# Shaping a nanobody against ribosomal protein uL23

The binder covers a mixed surface on uL23, a protein of the bacterial large ribosomal subunit. The patch runs from an acidic loop near the N-terminus, along a short strand, to a largely hydrophobic area formed by the end of a helix and the C-terminal region. All structures here are computed, and every change in binding is a prediction rather than a measurement.

The target sequence is: MDLDQVIIKPVITEKSTLIRDKQNKYVFIVDKKADKISIYKAIKNMFNVSPLKINVINVGGKLKRVRYKYGFTSSFKKAVITLKKGDKIAIFEGV

The starting binder, a nanobody (VHH), is: DVQLVESGGGLVQPGGSLRLSCAASESISRFSMLAWYRQGPGEQRELVAVIFRSGYIRYADSVKGRFTISRDNAKNMVYLLMSNLRPEDTAVYYCNRGSYGPWGQGTQVTVSS

Residues are numbered sequentially along each chain, without an antibody numbering scheme. At the start, the binder's CDR1 lies along target D2 to I7, and its R97 in CDR3 forms a salt bridge with target D4. CDR2 covers target K9, P10 and I12 and reaches I91 and V95. Binder M33, Y37, L47, V50 and Y100 meet the helix end at target N45 to F47.

Each design makes one swap in the binder and is compared with the baseline, the best design up to that point.

## 1. What does S99P do in CDR3?

The swap is predicted to be tolerated. Serine only grazes target N45, while the proline ring rests against target M46. Binder R53 and S54 also gain backbone hydrogen bonds with target I8. These additions bring no clear net benefit, and the baseline stays.

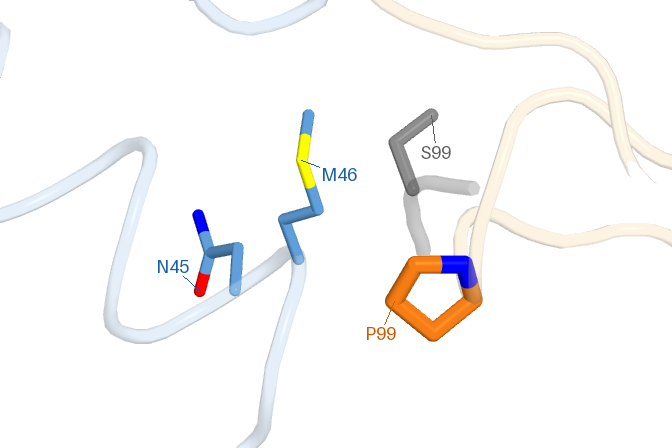
S99P near target N45 and M46, with the old binder laid onto the new pose, the old side chain gray, the new one orange and target residues blue. Here and below, any dashes link polar atoms that lie close in one sampled model; the discussion ignores those that don't recur across predictions.

## 2. How does M33Y fare in CDR1?

Tyrosine is predicted to be tolerated. It lies against target M46 just as methionine does, and binder V50 picks up contact with target I91. In this pose, either a flexible chain or an aromatic ring seems able to cover M46. Methionine is retained.

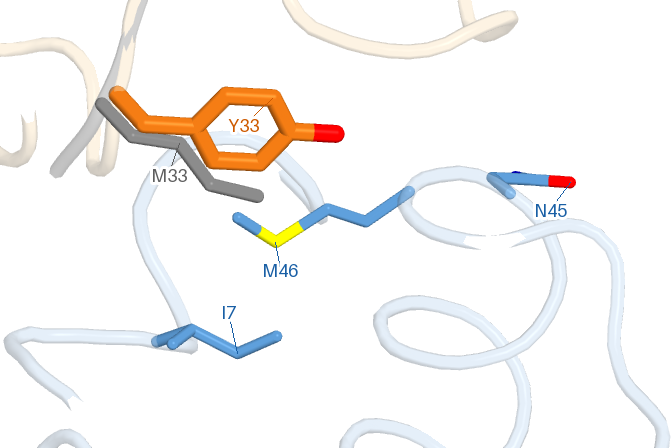
M33Y with target I7, N45 and M46.

## 3. What follows from F52I in CDR2?

This swap is predicted to be severely damaging. Phenylalanine sits against K9 and P10 on the target's strand, but with isoleucine the binder cannot be placed reliably. Both side chains are hydrophobic, so shape is the likely difference: a short, branched chain may not replace a flat ring lying against proline and the hydrocarbon part of lysine. The baseline keeps F52.

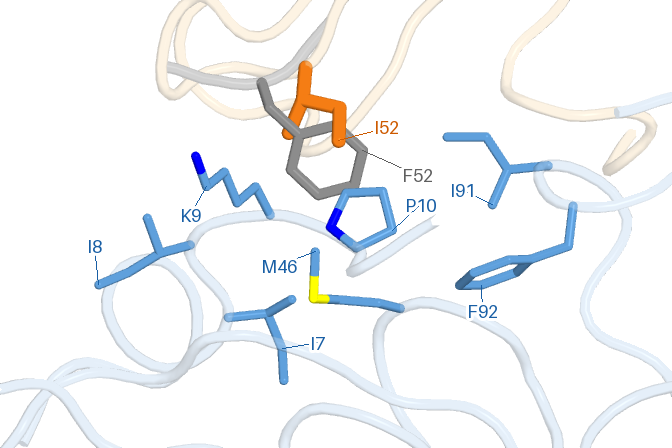
F52I with target I7 to P10, M46, I91 and F92.

## 4. What is the effect of R53P in CDR2?

The predicted effect is neutral. Arginine only brushes target I8, whereas proline nestles against both I7 and I8. CDR1 rearranges its contacts too: the backbone hydrogen bond with target D4 passes from binder S32 to M33, and binder F31 loses touch with D4. Gains and losses appear to cancel, and the swap is not kept.

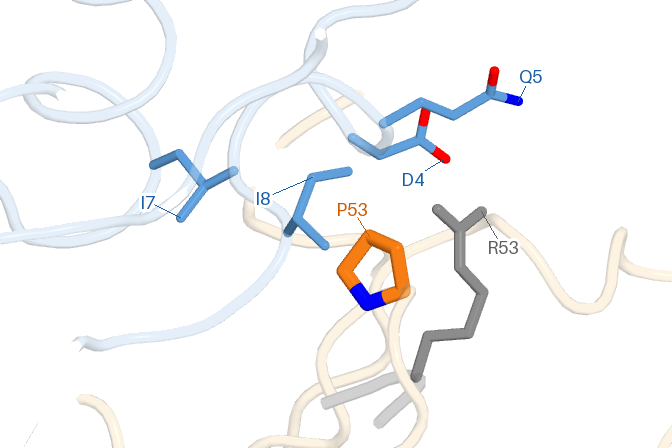
R53P with target D4, Q5, I7 and I8.

## 5. What does S54D change in CDR2?

Aspartate is predicted to be tolerated. Like serine, it rests against target K9, and no salt bridge appears despite the opposite charges. Elsewhere, binder V50 reaches target I91 and binder R58 bonds to the backbone of target E93, without a clear gain. Serine stays.

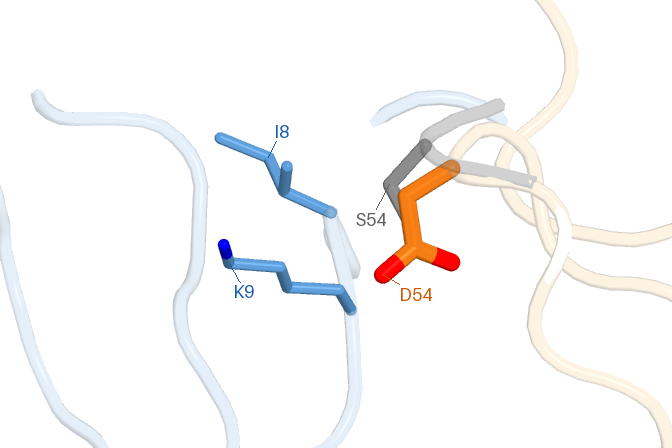
S54D with target I8 and K9.

## 6. How does F52Y fare in CDR2?

The swap is predicted to be damaging. Phenylalanine's contacts with target K9 and P10 give way to an uncertain binding arrangement, so the new contacts cannot be read. Tyrosine adds only a hydroxyl, which suggests that the site has little room or no good partner for a polar tip. F52 remains.

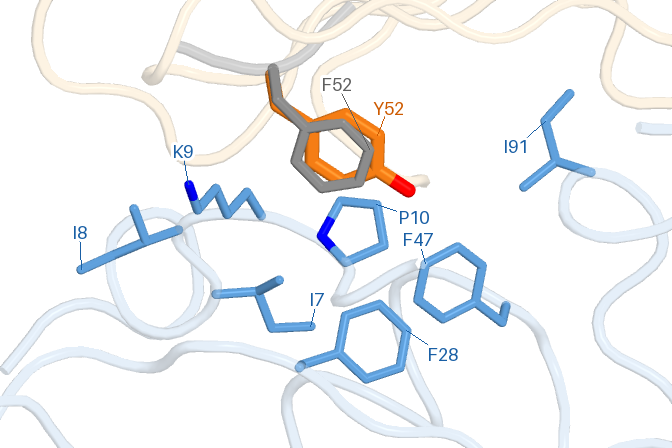
F52Y with target I7 to P10, F28, F47 and I91.

## 7. What happens with R30N in CDR1?

Asparagine is predicted to be tolerated. Arginine forms salt bridges with target D2 and D4, while asparagine merely skims D4 and Q5, and binder F31 also loses contact with D4. Exposed salt bridges often contribute little because water competes for the charges, which may apply here. The baseline is unchanged.

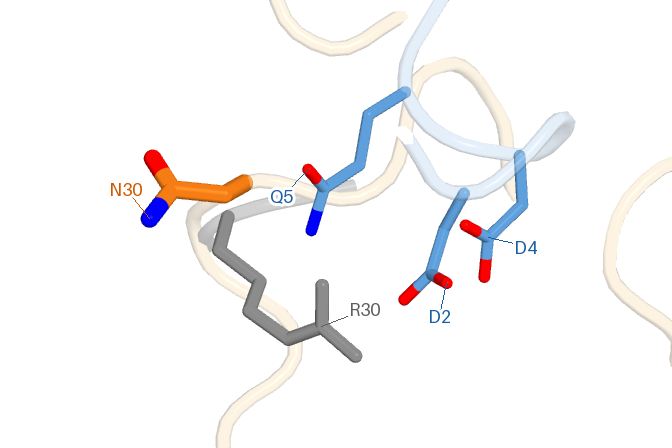
R30N with target D2, D4 and Q5.

## 8. What does Y59R do in CDR2?

The prediction is neutral. Tyrosine has only marginal contact with target I91, and arginine makes no lasting contact at all. Binder R58 gains contact with target I12, and binder S99 bonds to the backbone of target M46. Position 59 itself seems peripheral, and tyrosine stays.

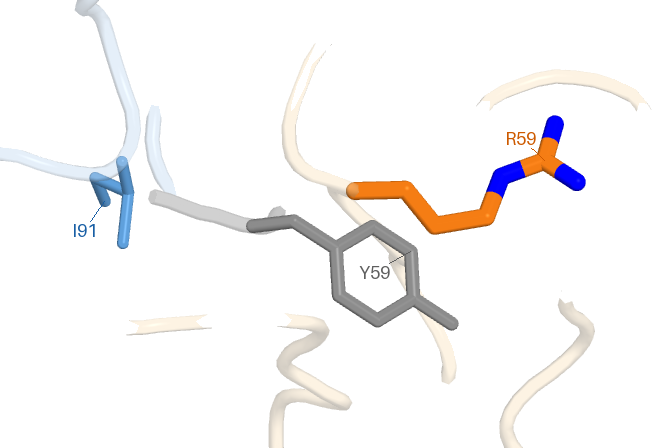
Y59R with target I91.

## 9. What is the effect of S32N in CDR1?

The swap is predicted to be advantageous. Serine hydrogen-bonds to the backbone of target D4 and I7 and lies against Q5 and I7. Asparagine keeps the I7 contacts and reaches I8, but gives up those with D4 and Q5. Binder M33 gains target I7, while binder F31 and S54 lose target D4 and K9, respectively.

The longer amide may fit the start of the strand better while still satisfying its backbone, though this mixed exchange does not settle the cause. S32N enters the baseline.

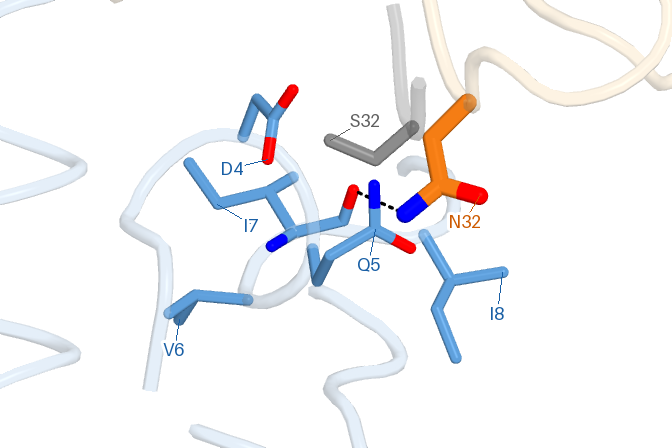
S32N with target D4 to I8.

## 10. What does M33Y do beside N32?

It is predicted to be tolerated on this baseline too. Methionine now spans target I7 and M46, and tyrosine covers the same pair. Binder Y37 makes a hydrogen bond to the M46 backbone that the current baseline lacks, but the ring offers no evident benefit. M33 is kept.

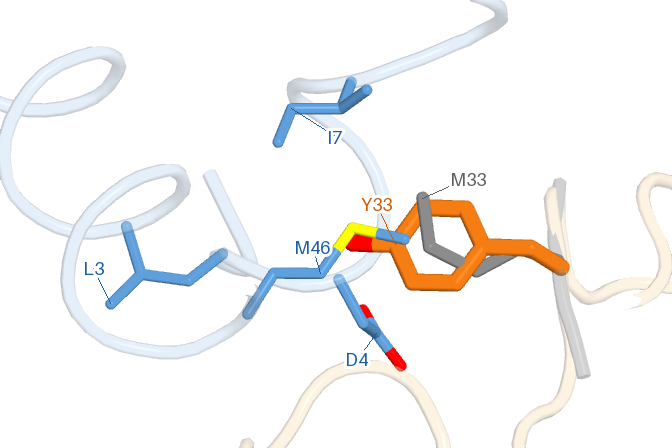
M33Y with target L3, D4, I7 and M46.

## 11. How does Y59F fare in CDR2?

Removing this hydroxyl is predicted to be neutral. Both rings only graze target I91. Together with the arginine result, this suggests that the target asks little of binder position 59. The baseline stands.

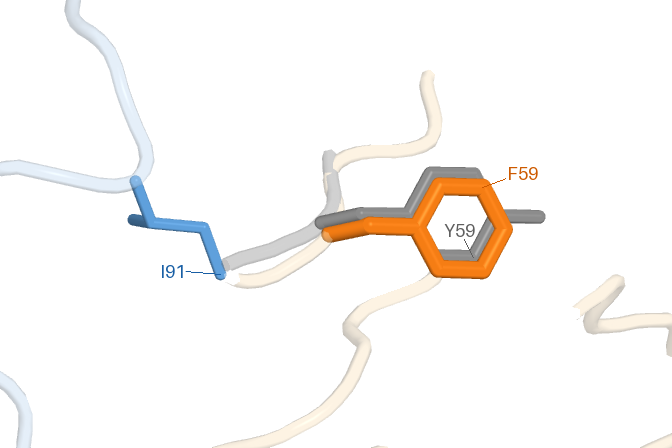
Y59F with target I91.

## 12. What does Y56F change in CDR2?

Phenylalanine is predicted to be tolerated. Either ring lies against target P10, I12 and F92, a nonpolar group well suited to an aromatic face. The ring therefore seems to supply the contact, with the hydroxyl dispensable. Y56 stays.

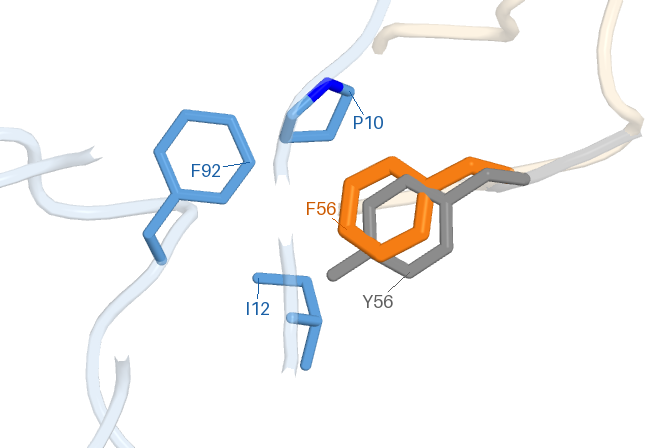
Y56F with target P10, I12 and F92.

## 13. What does F52Y do with N32 in place?

The swap is again predicted to be damaging. Phenylalanine touches target K9, P10 and F92, while tyrosine holds only K9 and P10. New contacts from binder N32, R58 and S99 to target Q5, I12 and N45, respectively, do not compensate. The hydroxyl may keep the ring from settling into its hydrophobic surroundings. Phenylalanine is retained.

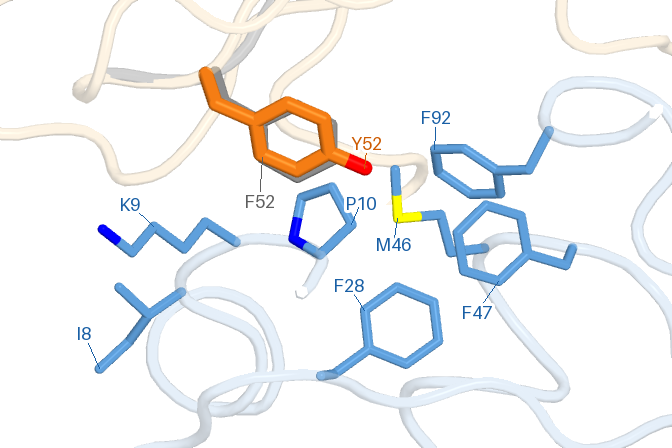
F52Y with target I8 to P10, F28, M46, F47 and F92.

## 14. What follows from G98K in CDR3?

Lysine is predicted to be advantageous. Like glycine, it only brushes target N45 and M46, so its own contacts do not explain the result. The binder shifts, however: its R30 gains a salt bridge with target D2, and its F31 and N32 regain contact with target D4. Meanwhile binder N32, M33 and L47 lose target I8, I7 and F47, respectively.

Replacing a flexible glycine may restrain CDR3 and favor this new seating. G98K joins S32N in the baseline.

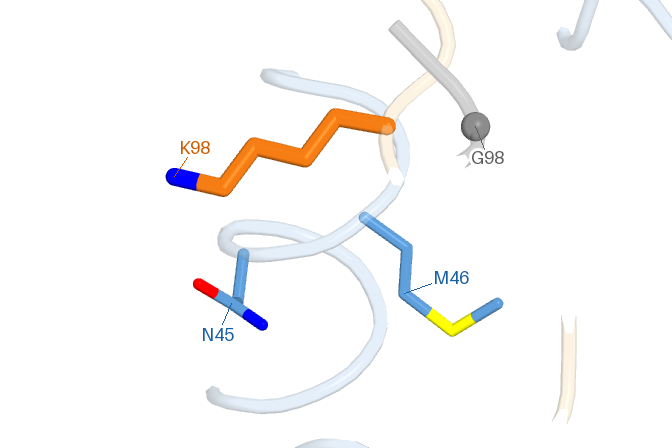
G98K near target N45 and M46, with the old binder laid onto the new pose.

## 15. What is the effect of R58K in CDR2?

This conservative swap is predicted to be tolerated. Both side chains hydrogen-bond to the backbone of target I91 and E93. Lysine lies against I91 in place of arginine's I12, F92 and V95, and binder N32 loses its packing with target I7. A long, positive hydrogen-bond donor may be what matters here. Arginine stays.

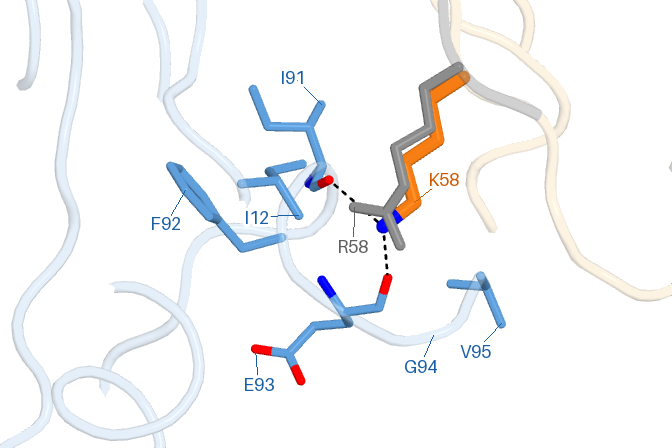
R58K with target I12 and I91 to V95.

## 16. What does S54T do in CDR2?

The added methyl group is predicted to be neutral. Serine and threonine both sit at the fringe of target I8 and K9. As with aspartate, a small polar replacement seems to fit without adding anything. The baseline does not change.

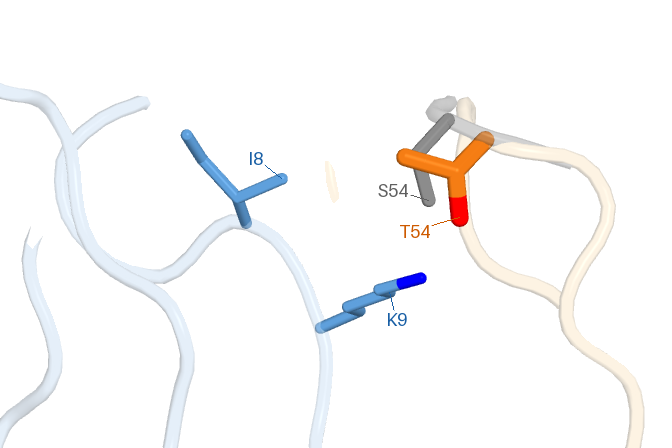
S54T with target I8 and K9.

## 17. How does S99Y fare in CDR3?

Tyrosine is predicted to be damaging. Serine makes a backbone-to-backbone hydrogen bond with target M46 and rests against F47. With tyrosine, that bond moves to N45 and the packing moves to N48. Other contacts are reshuffled: binder N32 loses its backbone bond with target D4, and binder F52 trades target I91 for F92. The bulky ring may push CDR3 out of register with the helix end. The swap is dropped.

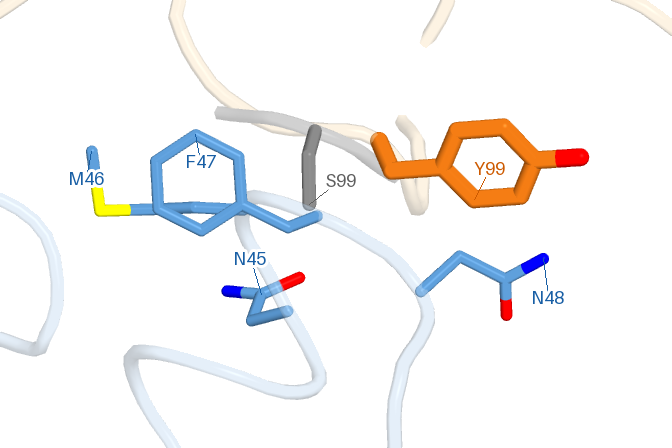
S99Y near target N45 to N48, with the old binder laid onto the new pose.

## 18. What does M33Y do with N32 and K98 in place?

On this baseline, the swap is predicted to be damaging. Methionine contacts target M46 and F47, and tyrosine adds I91, so no lost contact explains the outcome. Since the pose shifted with G98K, position 33 may have less room for a rigid ring. A swap tolerated in one setting need not be tolerated in another. M33 remains.

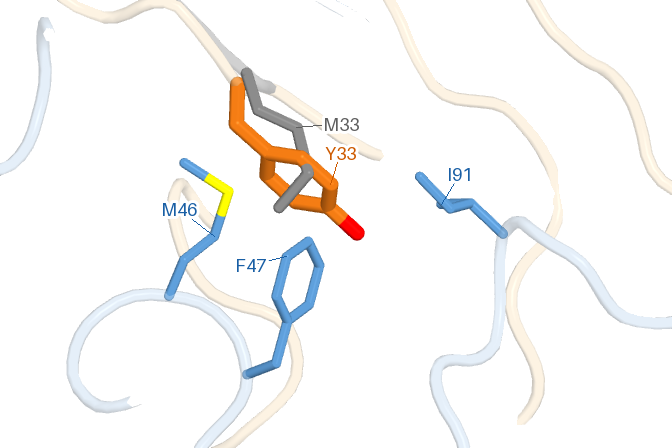
M33Y with target M46, F47 and I91.

## 19. What does S99D change in CDR3?

Aspartate is predicted to be advantageous. It preserves serine's backbone bond with target M46 and contact with F47, and it also touches target A90 and hydrogen-bonds to its backbone. Binder L47 gains target A90, binder K98 settles against target M46, and binder S54 bonds to the backbone of target I8.

A compact carboxylate can accept a hydrogen bond from a backbone NH. That could link the target's two helical segments without the displacement seen with tyrosine. S99D is carried forward.

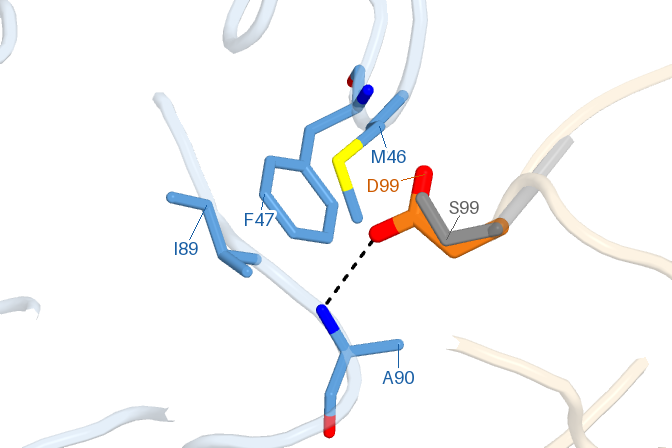
S99D with target M46, F47, I89 and A90.

## The resulting binder

The best design combines S32N, G98K and S99D. It is predicted to bind far better than the starting nanobody, and its interface is modelled with confidence.

Its sequence is: DVQLVESGGGLVQPGGSLRLSCAASESISRFNMLAWYRQGPGEQRELVAVIFRSGYIRYADSVKGRFTISRDNAKNMVYLLMSNLRPEDTAVYYCNRKDYGPWGQGTQVTVSS

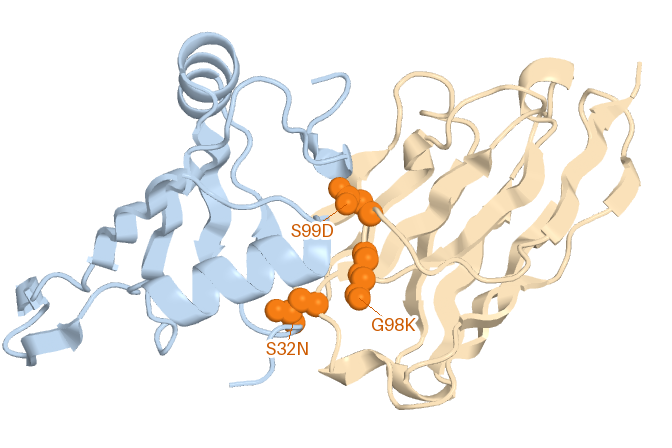
The whole final complex, with the target pale blue, the binder pale orange and the side chains that differ from the start as orange spheres.

## What this target wants from a binder

Along the target's strand, the predictions favor phenylalanine at binder position 52, against target I8 to P10 and I91. Both isoleucine and tyrosine are best avoided there. Nearby, binder position 56 accepts either tyrosine or phenylalanine, and position 58 accepts arginine or lysine as a donor to the target's C-terminal backbone.

At the N-terminal loop, the predictions favor asparagine at binder position 32, hydrogen-bonding to the target backbone. Binder R30 and R97 complement the target's aspartates, although R30 appears replaceable and R97 is untested.

Around target M46, F47 and A90, they favor a flexible methionine at binder position 33, lysine over glycine at 98, and a compact hydrogen-bond acceptor, aspartate, at 99. Tyrosine is disfavored at 99 and, once K98 is present, at 33. The swaps tried at binder positions 53, 54 and 59 make little difference. Overall, the predictions favor a close nonpolar fit and hydrogen bonds to the target's backbone over added bulk.